Target, mitochondrial acyl-CoA synthetase family member 3: MHLASKNERKSCDTTCFENGAFKILGRTSVDIIKSGGYKISALEVESCLLRHPDIVECTVLGLPDDVWGERVTAVIVFKKGKEISDAELKAWCKQYIPPYTVPSVIKQVDAIPRNVLGKVNKKEMRAKYASDKN

Starting binder, a 79-residue miniprotein: MKRLVKKLMRRLEAAEDSPEKREEAMEALKKFMKRPVSESLKEAKKELRRKMHVYYHDPTPATSKKVLKVLRYMEKRAQ

A model of the two together, with the target as the first chain:
């Protein structure tokens, strides 16, 4: 019954972030979301979301959850005039990734702050949204 | 503990044909997860969390049955 690592491998692609156990073990805690006993790659979920033609940019975070430990939260910038309901986006994601990795919380924002190298500071984003009850 | 688990099972069984009852069953399961359990049930509770997580994200008869299976195990072992 201890097959959680196999289930996580079903959600991971075979080549995308596959440079061995060091990448898995050496990833920052902000790129691995532990939800409901599963390890979920935030980067994999972000890659799925970016396939959507109406999404300009996104970042995926694990926010604290009383039951699951963390819940998968997507912070998304949509194209102007393109509004998609949470239910529609979740259904779209289920076509490409396992249901348990689909963001349970979606936050639509106007911009995601990035440094001069184009990197999102996920620790700051987690702190910004950690007090939200959504 | 045994009666609480039996209640959870019946709520989940009643939820197969009603989205509202599914939400009620999920809330009851979430409240149960916040309760402490005896040492003998700790591993079963971890398995319950995994199965209910899948059910929460993909509520089907198959995922419901997996939650029920863990609940039945816990019910039989509850004091």
């Amino acid at each position: 019954m201890h097959l959680a690592s196999k289930n996580e491998r079903k959600s991971c692609d075979t080549t995308c972030f596959e440079n061995g156990a060091f990448k898995i073990l050496g990833r920052t805690s902000v790129d691995i979301i532990k939800s409901g006993g599963y390890k979920i790659s935030a980067l994999e979920v972000e890659s799925c979301l970016l396939r959507h033609p109406d999404i300009v940019e996104c970042t995926v975070l694990g926010l604290p959850d009383d039951v699951w430990g963390e819940r998968v939260t997507a912070v998304i910038v949509f194209k102007k005039g393109k509004e998609i309901s949470d239910a529609e986006l979740k259904a779209w994601c289920k076509q490409y990734i396992p249901p348990y990795t689909v963001p349970s919380v979606i936050k639509q924002v106007d911009a995601i702050p990035r440094n001069v190298l184009g990197k999102v500071n996920k620790k700051e984003m987690r702190a910004k949204y950690a007090s939200d009850k959504n | 503990m045994k009666r609480l688990v039996k209640k959870l099972m019946r709520r989940l069984e009643a939820a197969e044909d009603s989205p509202e009852k599914r939400e009620e069953a999920m809330e009851a399961l979430k409240k149960f997860m916040k309760r402490p359990v005896s040492e003998s049930l700790k591993e079963a509770k971890k398995e319950l969390r995994r199965k209910m997580h899948v059910y929460y994200h993909d509520p089907t008869p198959a995922t419901s049955k997996k939650v029920l299976k863990v609940l039945r195990y816990m019910e039989k072992r509850a004091q």

All structures and binding effects described here, however plausible, were computed rather than measured.

## Variant 1: R49N

In the starting design, the first template, R49 of the binder's third helix lay against the target's W68. With asparagine there, predicted affinity was lower. No reliable binding pose emerged, perhaps because asparagine was too short to cover the tryptophan ring as arginine can.

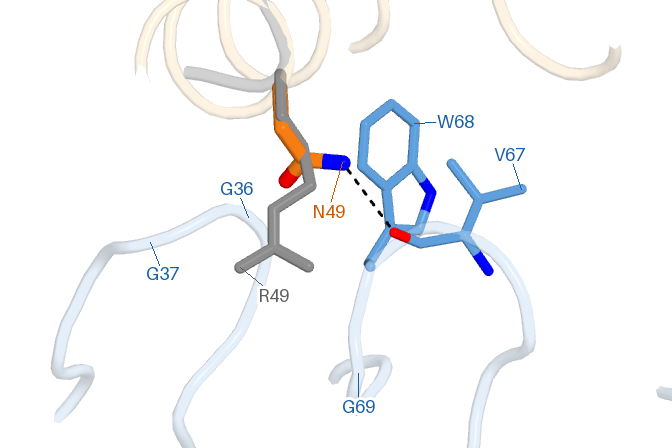
R49N near the target's G36, V67 and W68, with the old side chain gray, the new one orange and target residues blue. Each close-up shows one of several predicted models, with close polar atoms joined by dashes; only those that persist from model to model count as bonds in the text.

## Variant 2: K34Y

K34, in the binder's second helix, only grazed the target's D66 and V67. The tyrosine variant ranked worse and could not be placed on the target with confidence. A rigid ring may have fitted poorly beside this loop.

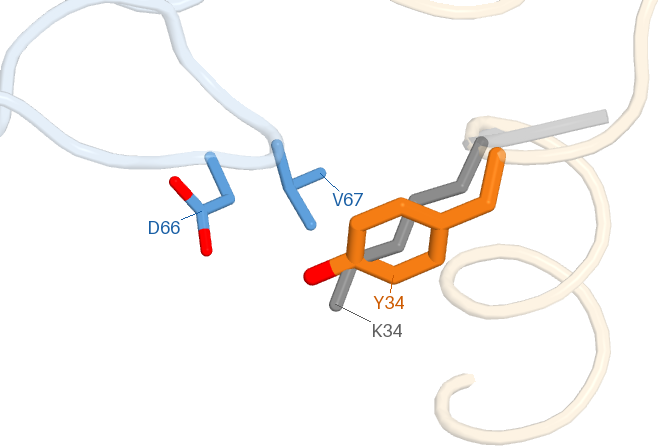
K34Y beside the target's D66 and V67.

## Variant 3: R49E

The binder's R49, resting on the target's W68, was next replaced by glutamate. This variant was predicted to bind far more weakly, and its pose was uncertain. A positive side chain can interact favorably with an aromatic face, an advantage that shortening it and reversing its charge would have removed.

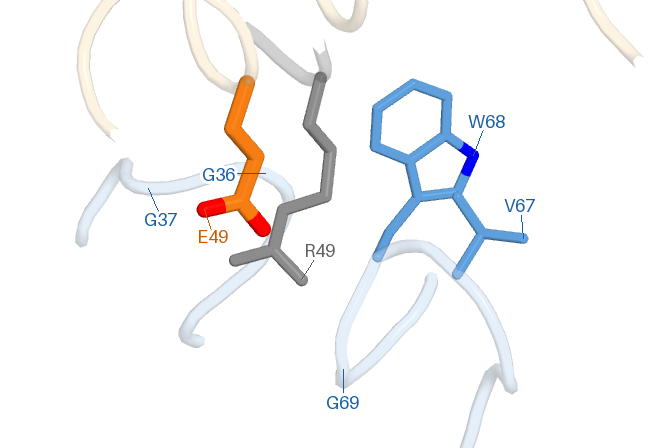
R49E with the target's G36, V67 and W68.

## Variant 4: H53F

H53, in the binder's third helix, hydrogen-bonded to the target's S35 and also touched G36, Y38, W68 and Y100. Phenylalanine came out far ahead in the prediction, and this variant became the template.

F53 kept the same neighbors but gave up the hydrogen bond, and the backbone hydrogen bond linking binder H57 to target K94 also disappeared. In a site lined with aromatic residues, a nonpolar ring that was easier to bury probably outweighed both losses.

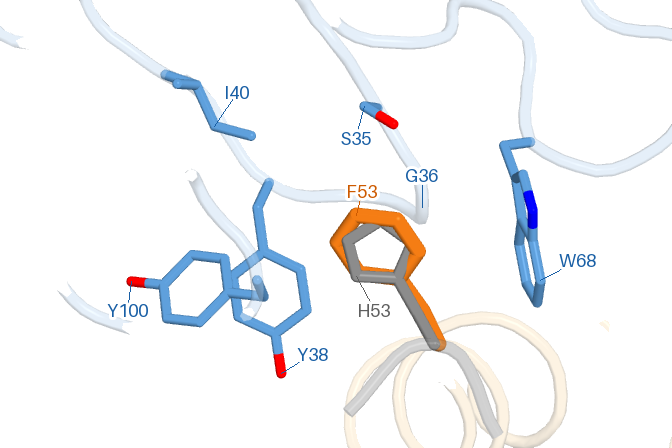
H53F among the target's S35, G36, Y38, W68 and Y100.

## Variant 5: M26P

In the new template, M26 of the binder's second helix reached the target's W68. Proline made binding less likely, by the model. It held no lasting contact, although binder L29 now touched W68 and binder R49 hydrogen-bonded to that residue's backbone. These gains apparently did not offset the missing methionine, and proline may also have strained the helix.

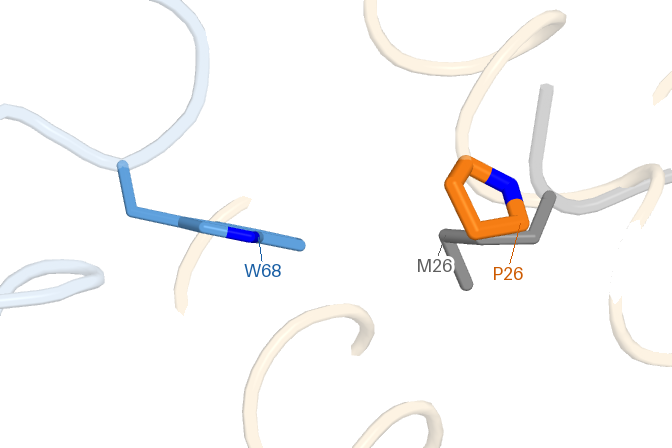
M26P and the target's W68.

## Variant 6: R49E

Glutamate again replaced the binder's R49, neighbor of the target's W68, this time with F53 present. The variant ranked far worse. E49 touched the target's G36 instead of W68, and binder H57 lost its packing against target P99. The result again suggested that W68 favored a long, positive partner here.

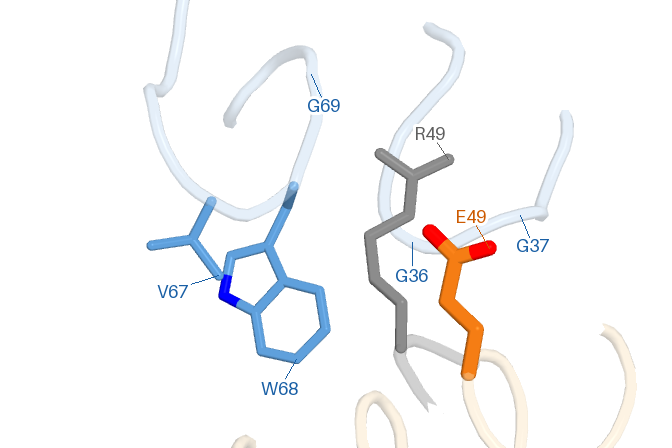
R49E near the target's G36, V67 and W68.

## Variant 7: F53W

The binder's F53, nestled among the target's S35, G36, Y38, W68 and Y100, was enlarged to tryptophan. Predicted affinity was much lower, and no dependable pose was found. The double ring was probably too large for the space.

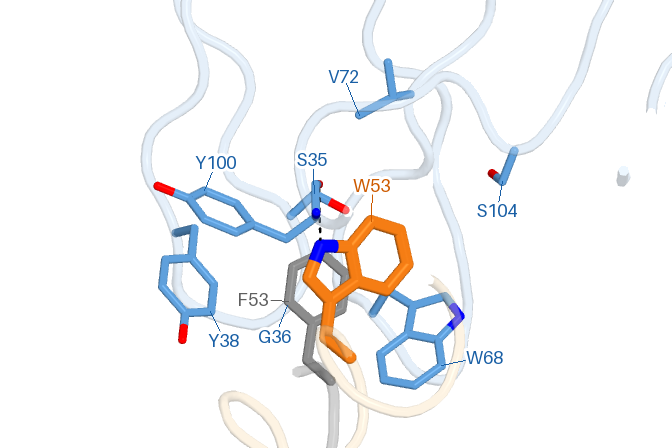
F53W with the target's S35, G36, Y38, W68 and Y100.

## Variant 8: Y56L

Y56, in the binder's third helix, leaned on the target's W68. With leucine in its place, the design fell far behind in the prediction. L56 still touched W68, and binder R50 gained a contact with target G37. Proximity was apparently not enough: leucine probably could not reproduce the broad contact between aromatic rings.

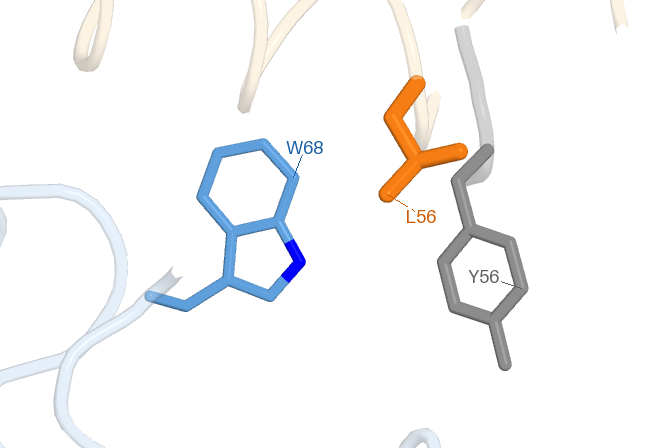
Y56L beside the target's W68.

## Variant 9: F53P

Proline replaced the binder's F53, whose ring met the target's S35, G36, Y38, W68 and Y100. The variant was far less likely to bind, by the model, and had no convincing pose. Proline would have left the site largely empty while removing a backbone hydrogen bond within the helix.

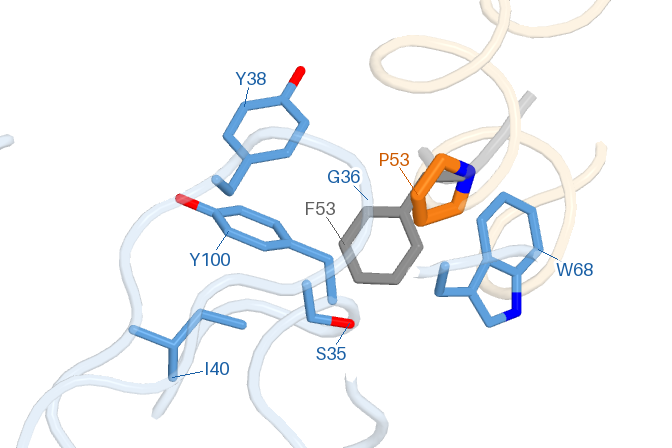
F53P laid onto the template's pose, with the target's S35, G36, Y38, W68 and Y100.

## Variant 10: M52Y

M52, in the binder's third helix, also bordered the target's W68. Tyrosine was predicted to bind much more weakly. Y52 kept the contact with W68, while binder M26 lost its own. Crowding by the ring or awkward burial of its hydroxyl might have been responsible, but the contacts alone did not account for so large a drop.

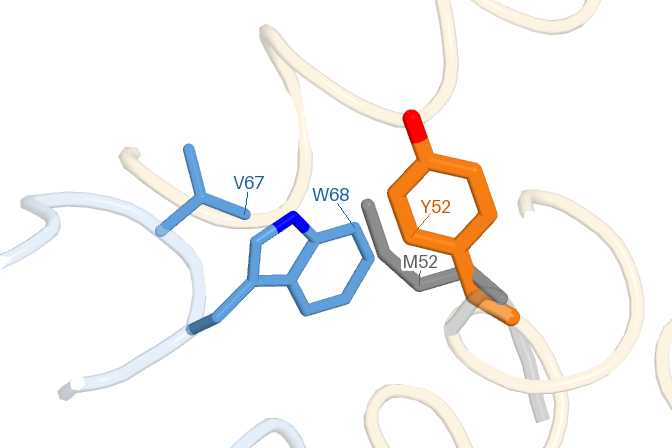
M52Y near the target's V67 and W68.

## Variant 11: K34L

The binder's K34, just brushing the target's D66 and V67, was changed to leucine. Predicted affinity was higher, and K34L joined H53F in the template.

L34 settled against both residues, and binder R50 picked up target G37. Although the acidic D66 might have seemed a natural partner for lysine, a compact hydrophobic side chain apparently suited V67 better than either lysine or the bulkier tyrosine.

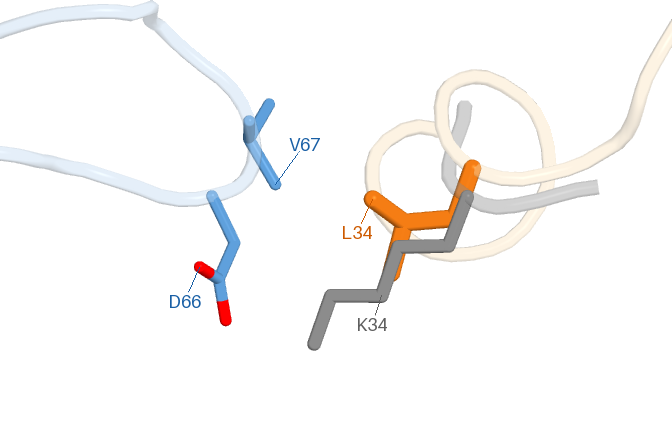
K34L with the target's D66 and V67.

## Variant 12: V54L

V54, in the binder's third helix, touched the target's Y38. The leucine variant was predicted to bind more tightly and became the template, carrying H53F and K34L with it.

L54 retained Y38 and extended to the target's Y100. Its extra length probably buried more aromatic surface, and leucine also tends to favor a helix more than valine does.

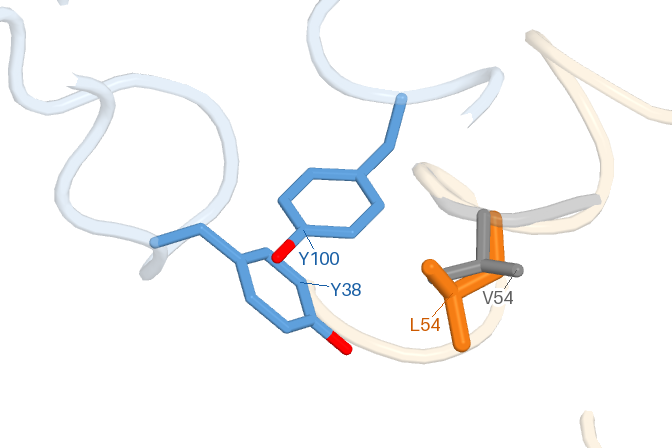
V54L beside the target's Y38 and Y100.

## Variant 13: M26A

The binder's M26, in contact with the target's W68, was trimmed to alanine. The variant ranked worse. A26 made no persistent contact, and a new hydrogen bond from binder R49 to the backbone of target V67 did not compensate. Because alanine suits helices, the result pointed to lost side-chain packing as the cost.

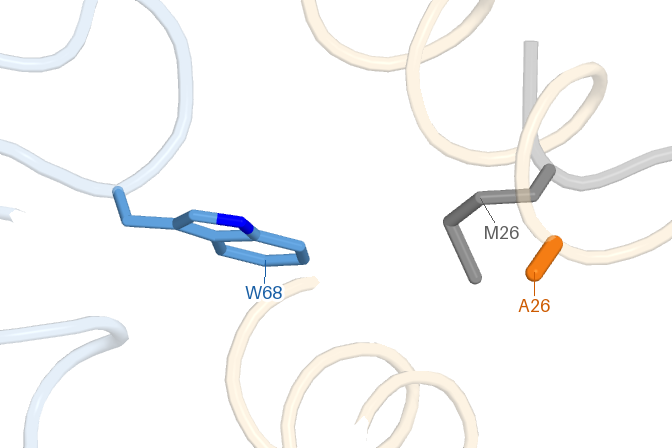
M26A and the target's W68.

## Variant 14: M26F

Phenylalanine was then substituted for the binder's M26, which lay against the target's W68. It came out behind in the prediction. F26 did not engage the target consistently, and binder K30 lost the contact it had by then formed with W68. Methionine's flexibility seemed to matter as well as its hydrophobic bulk.

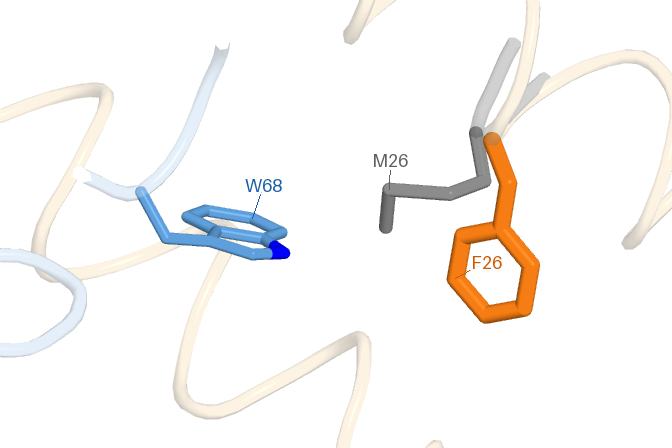
M26F near the target's W68.

## Variant 15: F53M

Methionine replaced the binder's F53 in the site formed by the target's S35, G36, Y38, W68 and Y100. Predicted affinity was lower.

M53 kept these neighbors except G36. The backbone hydrogen bond between binder H57 and target K94 returned, but binder K30 left target W68 and binder D58 left target P99. A flexible chain probably filled the site less fully than a flat phenyl ring.

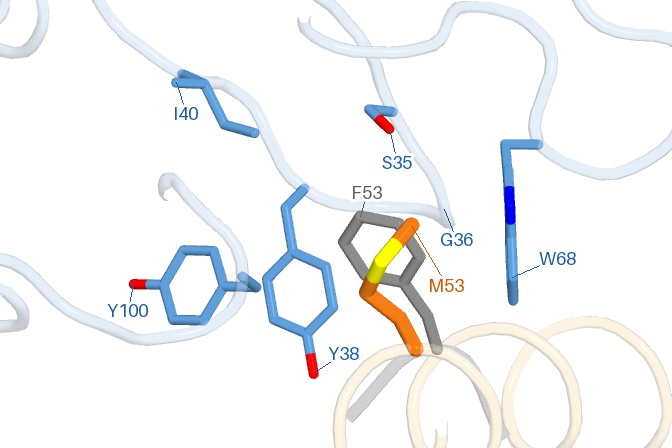
F53M among the target's S35, G36, Y38, W68 and Y100.

## Variant 16: M52F

The binder's M52, beside the target's W68, was changed to phenylalanine. The variant ranked about the same, and the template kept methionine.

F52 touched W68 while binder M26 and K30 ceased to, and binder R49 hydrogen-bonded to the backbone of target V67. The ring seemed merely to trade some contacts for others. Its tolerance hinted that tyrosine's hydroxyl had been the earlier problem, although the templates differed.

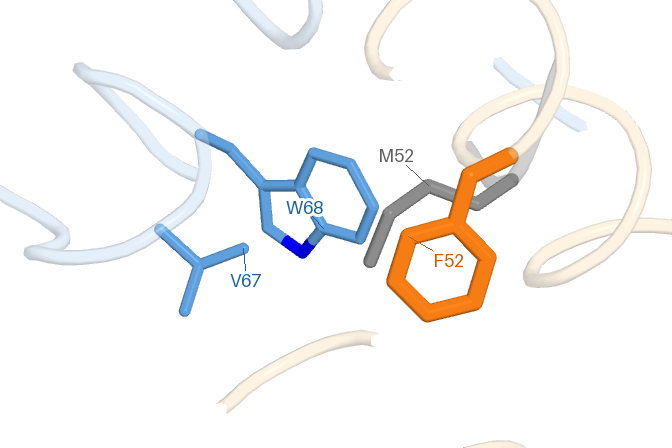
M52F with the target's V67 and W68.

## Variant 17: K30Q

K30, in the binder's second helix, spanned the target's V67 and W68. With glutamine there, the design was predicted to bind more weakly. Q30 kept V67 but no longer met W68, suggesting that lysine's length, and perhaps its charge, served that contact.

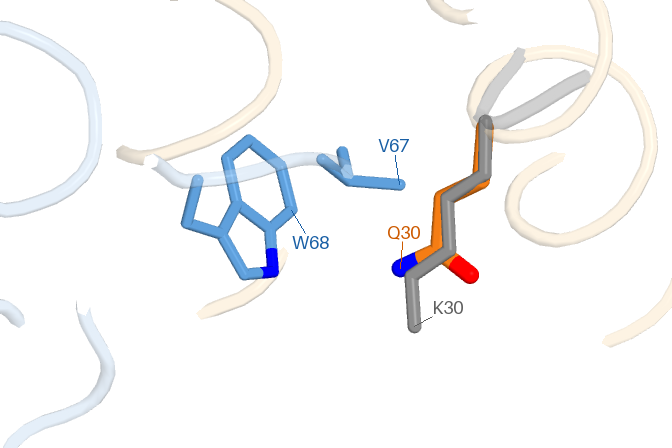
K30Q beside the target's V67 and W68.

## What the predictions favored

The best design combined K34L, H53F and V54L, ranked far better than the start and had a confidently predicted interface.

Its sequence: MKRLVKKLMRRLEAAEDSPEKREEAMEALKKFMLRPVSESLKEAKKELRRKMFLYYHDPTPATSKKVLKVLRYMEKRAQ

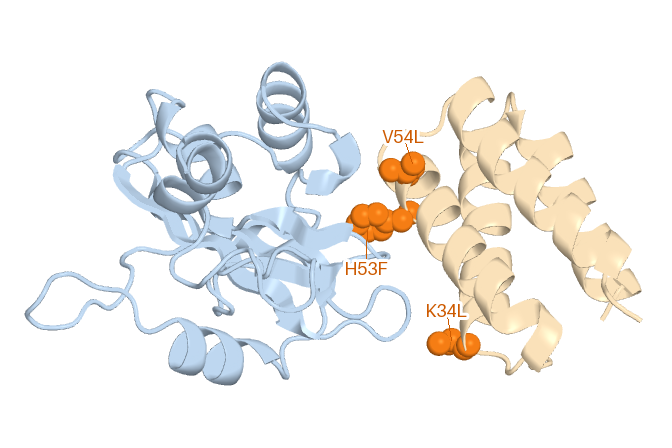
The whole final complex, with the target pale blue, the binder pale orange and side chains that differ from the start as orange spheres.

The predictions favored phenylalanine at binder position 53, filling the site among the target's S35, G36, Y38, W68 and Y100. Histidine, methionine, tryptophan and proline all fared worse. Leucines at binder positions 54 and 34 extended the nonpolar contact, the former to target Y38 and Y100 and the latter to target D66 and V67.

The target's W68 was the other anchor. Around it, the preferred binder side chains were an aromatic Y56, long and positive R49 and K30, a flexible M26, and methionine or phenylalanine at 52. Binder M33 on target V67, R50 on G37 and Y38, and H57 and D58 near P99 completed the interface, though none was varied.

The substitutions to avoid, by the model, were those that shortened the side chains around the target's W68, put a negative charge at binder position 49, introduced proline at 26 or 53, or placed tyrosine at 34 or 52. Well-fitted packing appeared to count for more than added hydrogen bonds.